Student: The target is a VapC9 PIN-like domain-containing protein from a Nitrososphaeria archaeon.

Target sequence: MEALLDTSFLMLIAEVGRDIISIIEDRLNDRLEPVVIKSVIDELVEISRRGGKRALIAKTALKVASSMKRIDSGIDVSTDEQLVRLSREMGVIVITSDFEMSRRLRESGCRYIYVNKRGEVYLNL

Starting nanobody, numbered sequentially along the chain: QVQLQESGGGLVQPGGSLRLSCAASGSISSIYYMGWYRQPPGKQREWVATIDNRGSIYYADSVKGRFAISRDNAKNTVYLQMNDLKPEDTAVYYCNALTRSGRSWGQGTQVTVSS

Folding the sequences together gives this model.
């Protein structure tokens, strides 16, 4: 199944080093096909330029994302809004580790997966 | 590049029906999704319906049950059948295609629902 990955989730998998995608695939009994929008890549690039520990994690996240399918949403709105609109328009799940984003996805009627900092997976499909 | 051409707009009375068409040409193999947006007078463009490569269909709540999106793969054409039209459906309707490099938009076709 295709899944849109947000910036927070890419940062999480880059920092933790666990195969969280495989954990999710086991929970779903299905293969994930990660998709990353250009706006998420742009956010990671900006974080990677600020320096410090987060910049190093963002550089790793960019390397991880380089093997993933990339699309440009073509909508000139915030990254979070792009993900909400794409999820609704195309019936594609969103994977996030940002609790506020998970609330926004739920309130917008989107299917999503929330992963907390401990790597615990919560399905709202 | 993908080019989109809409047709089928017009003036119709409340309760009436219209069928919009959108023909795609150019780099059509790059299209992930096709669909319809609309822009009511003085309002922002809003999503209406989507059909994906696998034939899955999604609607905005405001049109669910009244509108039907379909696709003819042989003609690379997407249709929007609009039934039980209401004055609030008055808008310019835009075909769109999401591709690897972004969205392509048609020029729009006016739909006016008025007595």
């Amino acid at each position: 199944m295709e899944a849109l990955l947000d910036t927070s989730f890419l940062m999480l998998i880059a920092e933790v080093g666990r195969d969280i995608i495989s954990i999710i695939e086991d929970r779903l009994n299905d293969r994930l096909e990660p998709v990353v929008i250009k706006s998420v890549i742009d956010e990671l690039v900006e974080i990677s330029r600020r320096g410090g520990k987060r910049a190093l994690i963002a550089k790793t996240a960019l390397k991880v994302a380089s093997s993933m399918k990339r699309i440009d949403s073509g909508i000139d709105v915030s990254t979070d809004e792009q993900l909400v609109r794409l999820s609704r328009e195309m019936g594609v799940i969103v994977i996030t580790s940002d609790f506020e984003m998970s609330r926004r996805l739920r309130e917008s009627g989107c299917r999503y997966i929330y992963v907390n900092k401990r790597g615990e997976v919560y399905l709202n499909l | 590049q993908v080019q989109l051409q809409e047709s089928g707009g017009g003036l119709v009375q409340p309760g009436g029906s219209l069928r919009l068409s959108c023909a795609a040409s150019g780099s059509i193999s790059s299209i992930y999704y096709m669909g319809w947006y609309r822009q009511p007078p003085g309002k922002q463009r809003e999503w209406v319906a989507t059909i994906d490569n696998r034939g899955s269909i999604y609607y905005a709540d405001s049109v669910k049950g009244r509108f039907a999106i379909s696709r003819d793969n042989a003609k690379n054409t997407v249709y929007l059948q609009m039934n039980d039209l209401k004055p609030e459906d008055t808008a310019v309707y835009y075909c769109n295609a999401l591709t690897r490099s972004g969205r392509s938009w048609g020029q729009g076709t006016q739909v006016t629902v008025s007595s």

Every structure and outcome here comes from computational prediction, not from measurement.

The first trial is Y32W in the binder's CDR1, where Tyr32 rests against the target's Lys69 and Ile71. Is it a predicted gain, loss or neutral for binding?

Tutor: A loss, and the variant cannot be placed reliably on the target. The larger indole ring may fit poorly where tyrosine sat. The starting design remains the parent sequence, the best so far, on which the next changes are made.

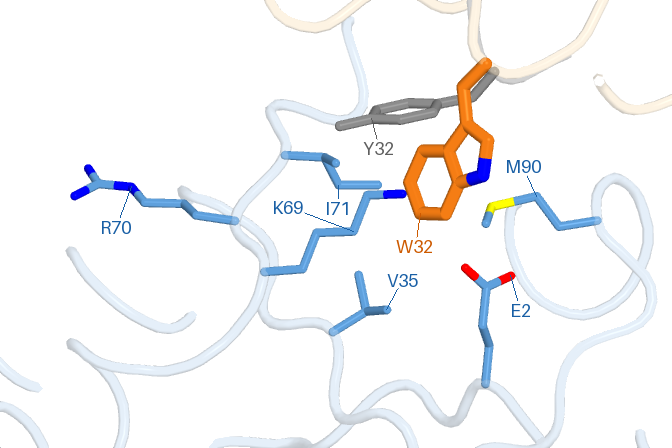
Y32W near the target's Lys69 and Ile71, with the old side chain gray, the new one orange and target residues blue. Dashes in these pictures mark polar contacts in a single prediction; the text counts only contacts that most of the models share.

Student: Next come Y58H and R103V. Tyr58 in CDR2 lies against the target's Met90 and Gly91. Arg103 in CDR3 forms a salt bridge with the target's Glu89, hydrogen-bonds to the Ser73 backbone and touches Gly74 and Ile75. Better, worse or a tie?

Tutor: Predicted to be far worse, with no dependable pose. Valine can make neither of arginine's polar interactions, and histidine offers a smaller ring, so either change could be responsible.

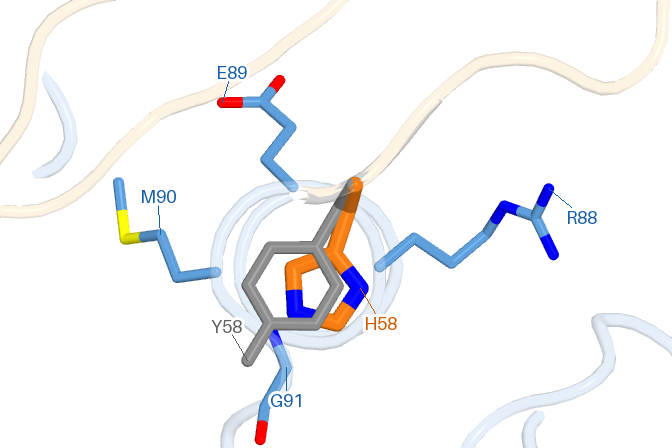
Y58H laid onto the parent's pose, beside the target's Met90 and Gly91.

Student: Now Y33L, Y58W and G102I. Tyr33 in CDR1 hydrogen-bonds to the target's Glu2 and shares Met90 with Tyr58, while Gly102 in CDR3 grazes its Asp72 and Gly74. Do these weaken predicted binding?

Tutor: Yes, greatly, and no convincing complex emerges. Added bulk at 58 or 102 could crowd the interface, but the three effects can't be separated.

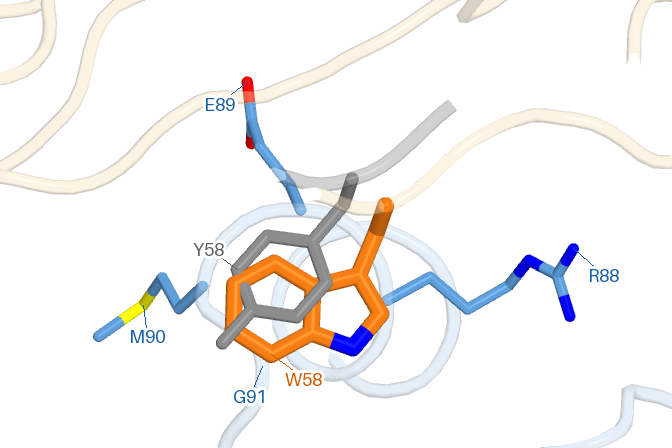
Y58W beside the target's Glu89, Met90 and Gly91.

Student: Take Y32R, R100K and S101G. Tyr32 touches the target's Lys69 and Ile71. In CDR3, Arg100 makes a backbone-to-backbone hydrogen bond with the target's Asp72, which Ser101 only brushes. Do they compromise binding relative to the parent sequence?

Tutor: No, the prediction is an improvement, and this becomes the parent sequence. Arg32 forms a salt bridge with the target's Glu2, while Lys100 and Gly101 only skim Asp72. The new charge pair is a plausible reason, though it isn't tested alone.

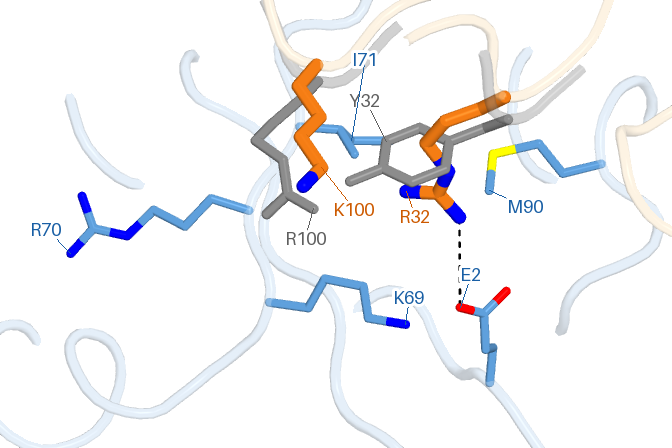
Y32R and R100K, with the target's Glu2, Lys69 and Ile71.

Student: Is the binder improved by Y58R, K100T and R103V? Tyr58 covers the target's Met90 and Gly91, Lys100 skims its Asp72, and Arg103 links its Ser73 and Glu89.

Tutor: It appears not; predicted binding worsens sharply, leaving no trustworthy pose. The design again gives up both Tyr58 and Arg103, which probably matters more than the faint contact at 100.

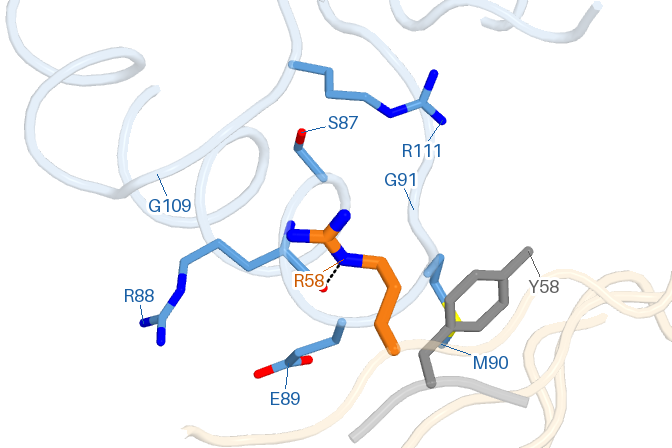
Y58R near the target's Met90, Gly91 and Arg111.

Student: In CDR3, Leu98 sits against the target's Ser73, and Arg103 pairs with its Glu89. Would you label L98G with R103Q a gain, a loss or neutral?

Tutor: About neutral in the prediction, so the parent sequence stays. The nanobody docks differently, though. Gln103 touches the target's Glu2 and hydrogen-bonds to its Glu33 and Lys69, while Gly98 grazes its Met90. These new contacts may compensate, so the tie doesn't show that arginine is dispensable in the original pose.

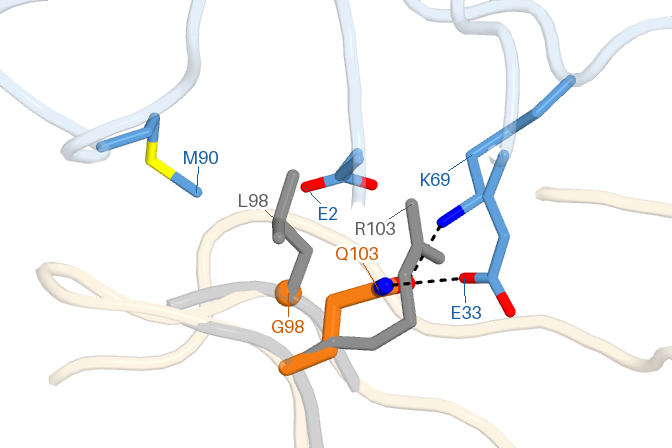
R103Q and L98G, with the old binder laid onto the new pose, near the target's Glu2, Glu33, Lys69 and Met90.

Student: How would you tag R32N, Y58N and L98H: better, worse or tie? Arg32 pairs with the target's Glu2, Tyr58 lies on its Met90 and Gly91, and Leu98 meets its Ser73.

Tutor: A predicted tie, and none is kept. Asn32 has no stable partner, but Asn58 hydrogen-bonds to the target's Glu89 backbone, and His98 touches Ile71 and hydrogen-bonds to the Asp72 backbone. Backbone groups accept small polar partners, and those bonds may offset the lost salt bridge and ring.

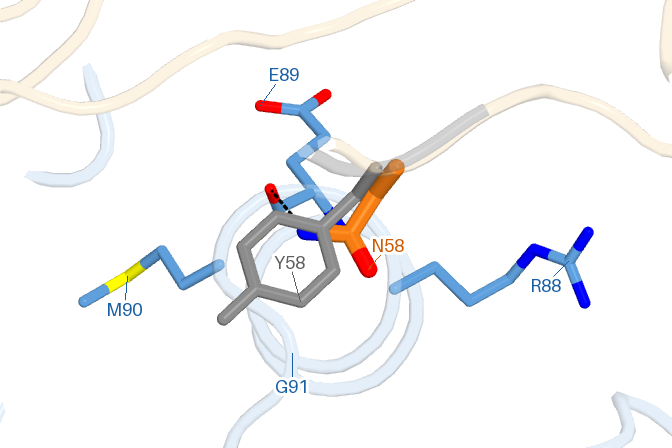
Y58N beside the target's Glu89, Met90 and Gly91.

Student: Do Y58P and G102A weaken binding? Tyr58 contacts the target's Met90 and Gly91, and Gly102 lightly meets its Asp72.

Tutor: Yes, by a wide predicted margin, and the pose is uncertain. Proline removes the ring and may distort the binder's strand, while alanine restricts a backbone that glycine leaves flexible. Either could contribute.

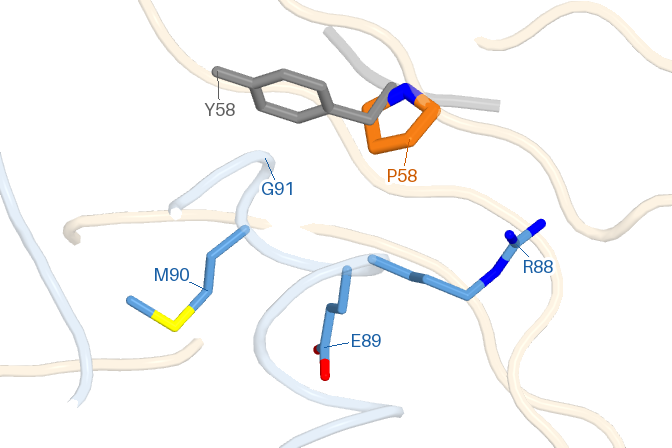
Y58P near the target's Met90 and Gly91.

Student: Do R32K and R103I compromise binding relative to the parent sequence? The two arginines form salt bridges with the target's Glu2 and Glu89, respectively.

Tutor: Yes, severely in the model, which finds no reliable pose. Lysine keeps the positive charge at 32, whereas isoleucine removes both charge and side-chain hydrogen bonding at 103. That makes R103I the likelier culprit, without clearing R32K.

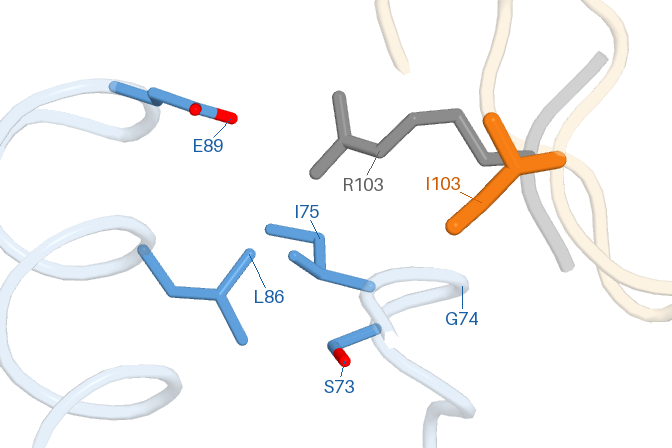
R103I laid onto the parent's pose, among the target's Ser73, Ile75 and Glu89.

Student: Thr50 in CDR2 presses against the target's Glu89 and hydrogen-bonds to its backbone. Is the binder improved by T50D?

Tutor: It appears not; computed binding is far worse, with no credible placement. Aspartate puts a negative charge beside a glutamate and lacks threonine's hydroxyl donor, so repulsion and a lost hydrogen bond are both likely costs.

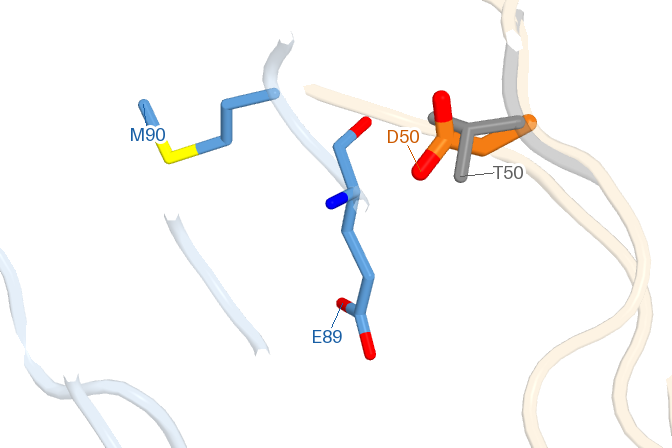
T50D laid onto the parent's pose, next to the target's Glu89 and Met90.

Student: Arg54 in CDR2 only just reaches the target's Glu2, and Leu98 rests on its Ser73. Are R54H and L98K together a gain, a loss or neutral?

Tutor: A large predicted loss, without a dependable pose. Glycine and histidine at 98 appeared in ties, so leucine isn't essential. A long, charged lysine may be harder to accommodate there, but R54H could also contribute.

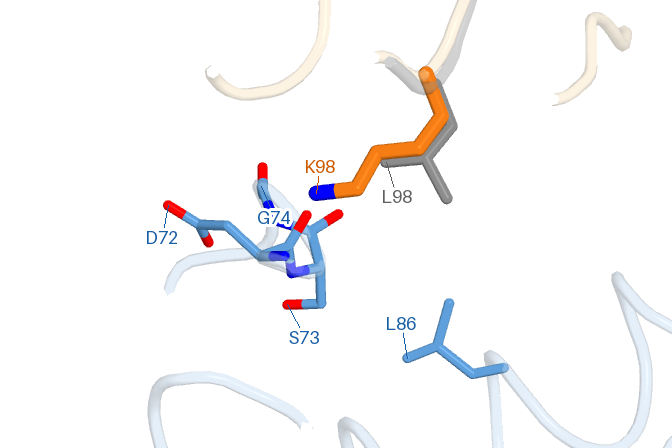
L98K laid onto the parent's pose, near the target's Asp72, Ser73 and Leu86.

Student: Y58D alone replaces the ring lying on the target's Met90 and Gly91. Better, worse or tie?

Tutor: Far worse by prediction, and the docking is unresolved. Similarly sized asparagine appeared in a tie, albeit with other changes. Aspartate cannot donate that hydrogen bond to the target's Glu89 backbone, and it brings like charge nearby, which may explain the difference.

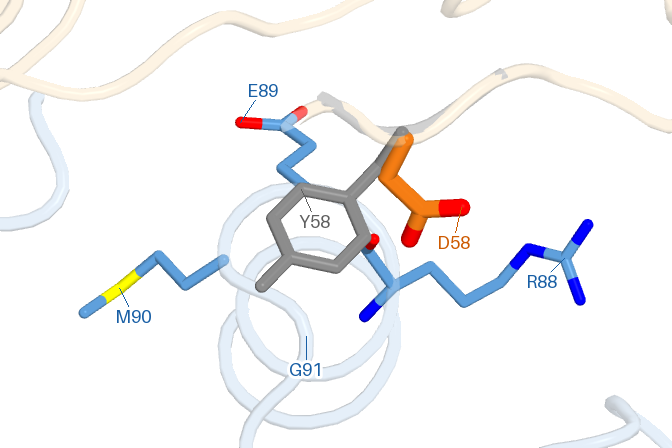
Y58D laid onto the parent's pose, beside the target's Glu89, Met90 and Gly91.

Student: In the current parent sequence, Tyr33 hydrogen-bonds to the target's Glu89 and leans on its Met90. Does Y33I weaken binding?

Tutor: No, it is predicted to strengthen it, and the change is carried forward. Ile33 nestles against both Glu89 and Met90. The binder's Arg32 now also reaches Met90, while Arg103 loses touch with Gly74. A compact hydrophobic side chain seems to let the loop fit around the methionine, outweighing the lost hydrogen bond.

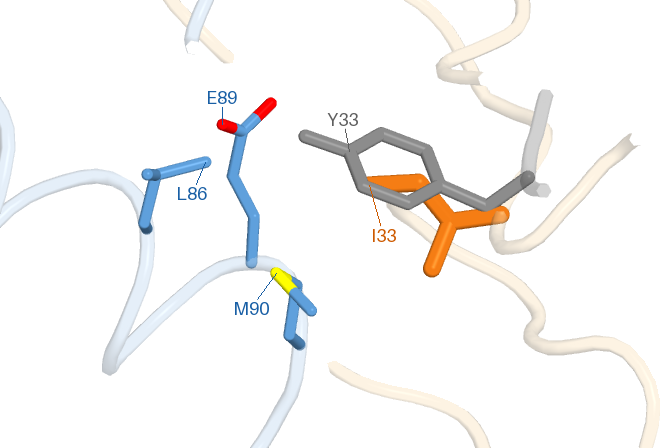
Y33I with the target's Leu86, Glu89 and Met90.

Student: Consider T50V, Y58R and G102P. Thr50 bonds to the target's Glu89 backbone, Tyr58 covers its Met90 and Gly91, and Gly102 brushes its Asp72. Do these compromise binding?

Tutor: Yes, predicted binding falls steeply, and no pose is convincing. Valine mimics threonine's shape without its hydroxyl, arginine replaces a ring with a charge, and proline stiffens CDR3. Any of them might be costly.

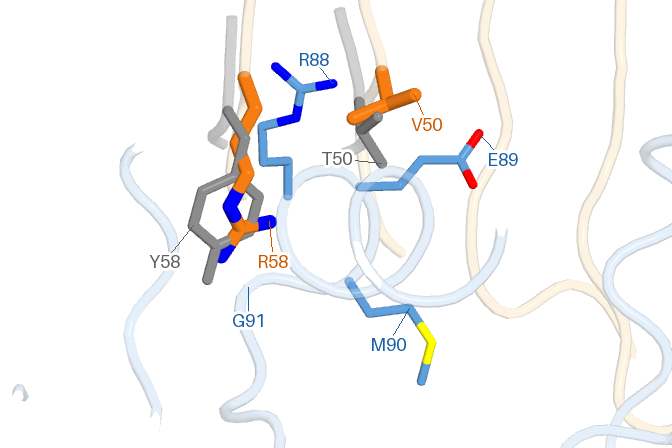
Y58R and T50V near the target's Glu89, Met90 and Gly91.

Student: Neither Arg54 in CDR2 nor Thr99 in CDR3 now has a consistent target contact. Is the binder improved by R54K and T99S?

Tutor: It appears so in the prediction, and both join the parent sequence. Lys54 and Ser99 have no consistent target partners either, so the contacts don't explain the gain.

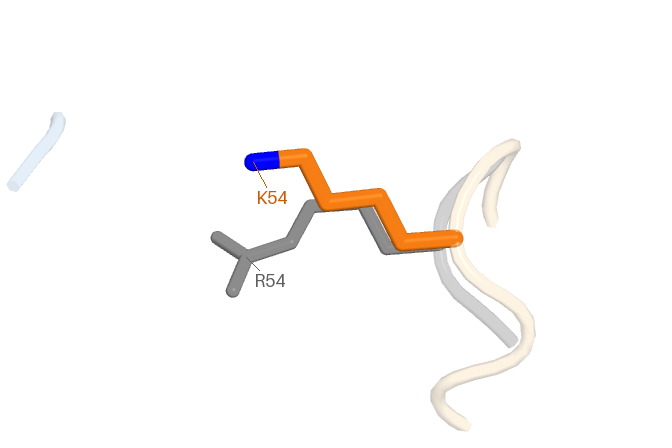
R54K, with no target residue close enough to be drawn.

Student: Ile33 touches the target's Glu89 and Met90, and Tyr58 its Met90 and Gly91. How would you label I33Y with Y58N?

Tutor: A predicted loss. Tyr33 hydrogen-bonds to Glu89 again and still touches Met90, and Asn58 bonds to the Glu89 backbone. However, the binder's Arg32 loses its contact with Met90, as does position 58. This suggests that packing around the methionine is worth more than extra hydrogen bonds, though the two changes share the outcome.

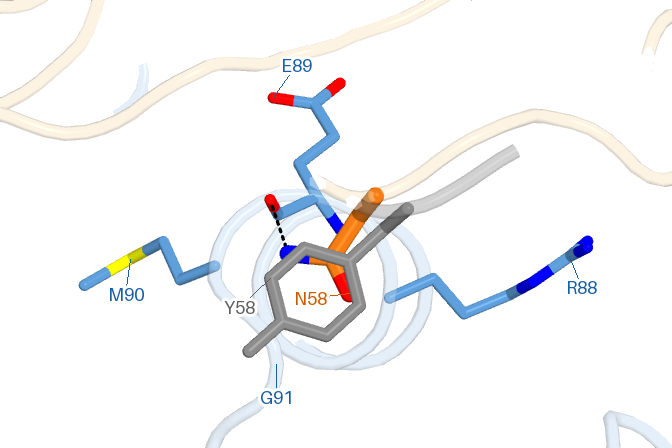
Y58N alongside the target's Glu89, Met90 and Gly91.

Student: Tyr58 lies on the target's Met90 and Gly91, and Arg103 engages its Ser73, Ile75 and Glu89. Is Y58R with R103L better, worse or a tie?

Tutor: Far worse as modelled, and the pose shifts. Arg58 touches Gly91 but sits near the target's like-charged Arg111, while Leu103 moves onto Ile71 and Met90. The binder's Arg32 gains packing with Glu2 but leaves Met90, Ile33 leaves Glu89, and framework Trp47 leaves Arg88. Repulsion and the missing salt bridge at 103 probably unsettle the interface together.

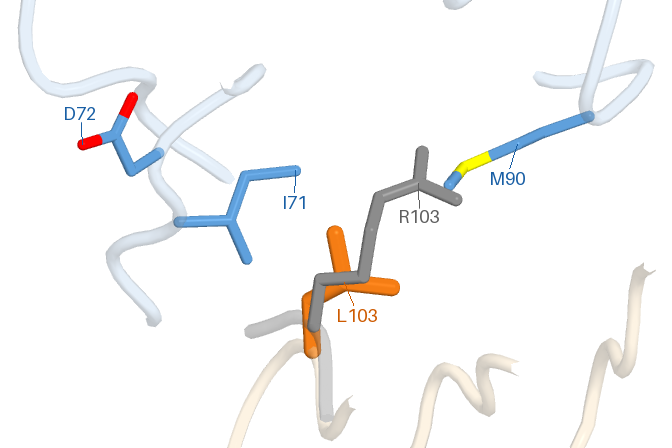
R103L, with the old binder laid onto the new pose, near the target's Ile71, Asp72 and Met90.

Student: Gly102 makes only glancing contact with the target's Asp72. Does G102S weaken binding?

Tutor: Yes, the prediction says it does. Ser102 finds no lasting partner. So faint a contact explains little; the loop may instead depend on glycine's flexibility next to Arg103, which fits the poor showing of every variant that replaces it.

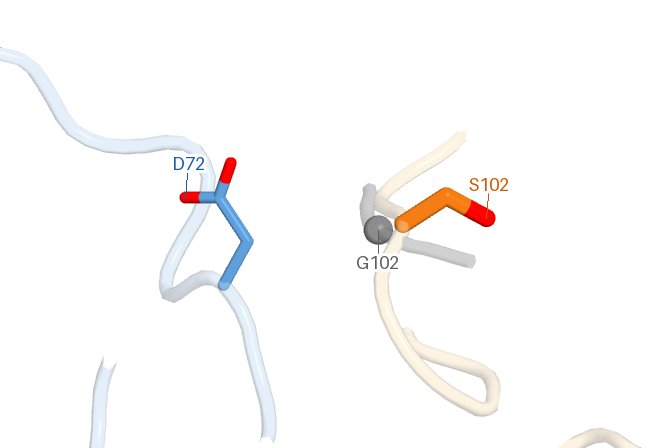
G102S near the target's Asp72.

Student: Do R32V, N96H and L98Q compromise binding relative to the parent sequence? Arg32 pairs with the target's Glu2 and touches its Met90. In CDR3, Asn96 grazes the target's Glu89, and Leu98 its Asp72, Ser73, Leu86 and Met90.

Tutor: Yes, heavily in the prediction, with no reliable pose. Valine can't form the salt bridge, but an earlier variant tied without it, so the CDR3 changes may share the blame.

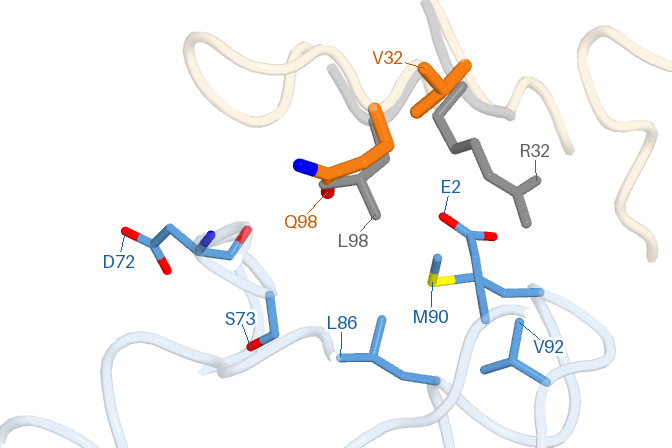
L98Q and R32V laid onto the parent's pose, near the target's Glu2, Ser73, Leu86 and Met90.

Student: Which design is best overall?

Tutor: The one carrying Y32R, Y33I, R54K, T99S, R100K and S101G. Its predicted binding is far better than the starting design's, with moderate confidence in the interface.

Final sequence: QVQLQESGGGLVQPGGSLRLSCAASGSISSIRIMGWYRQPPGKQREWVATIDNKGSIYYADSVKGRFAISRDNAKNTVYLQMNDLKPEDTAVYYCNALSKGGRSWGQGTQVTVSS

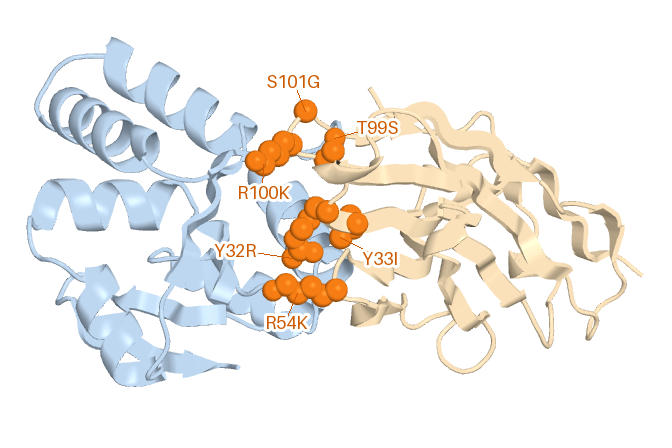
The whole final complex, with the target pale blue, the binder pale orange and the side chains that differ from the start as orange spheres.

Student: What does this target want from a binder?

Tutor: The predictions favor a close fit around the target's Arg88, Glu89 and Met90. Glu89 takes hydrogen bonds from the binder's framework Tyr37 and, at its backbone, Thr50, plus a salt bridge from Arg103, which also bonds to the target's Ser73 backbone. Met90 suits nonpolar packing from a compact Ile33, the Tyr58 ring and Arg32, whose charge pairs with the target's Glu2. Framework Trp47 and Asp61 meet Arg88 through packing and a salt bridge, though neither is varied here.

The predictions disfavor aspartate at binder positions 50 and 58, near the target's Glu89, as well as tryptophan at 32 and replacing Gly102. Designs with arginine at 58 or a hydrophobic residue at 103 also fare consistently badly, although those changes always come with others.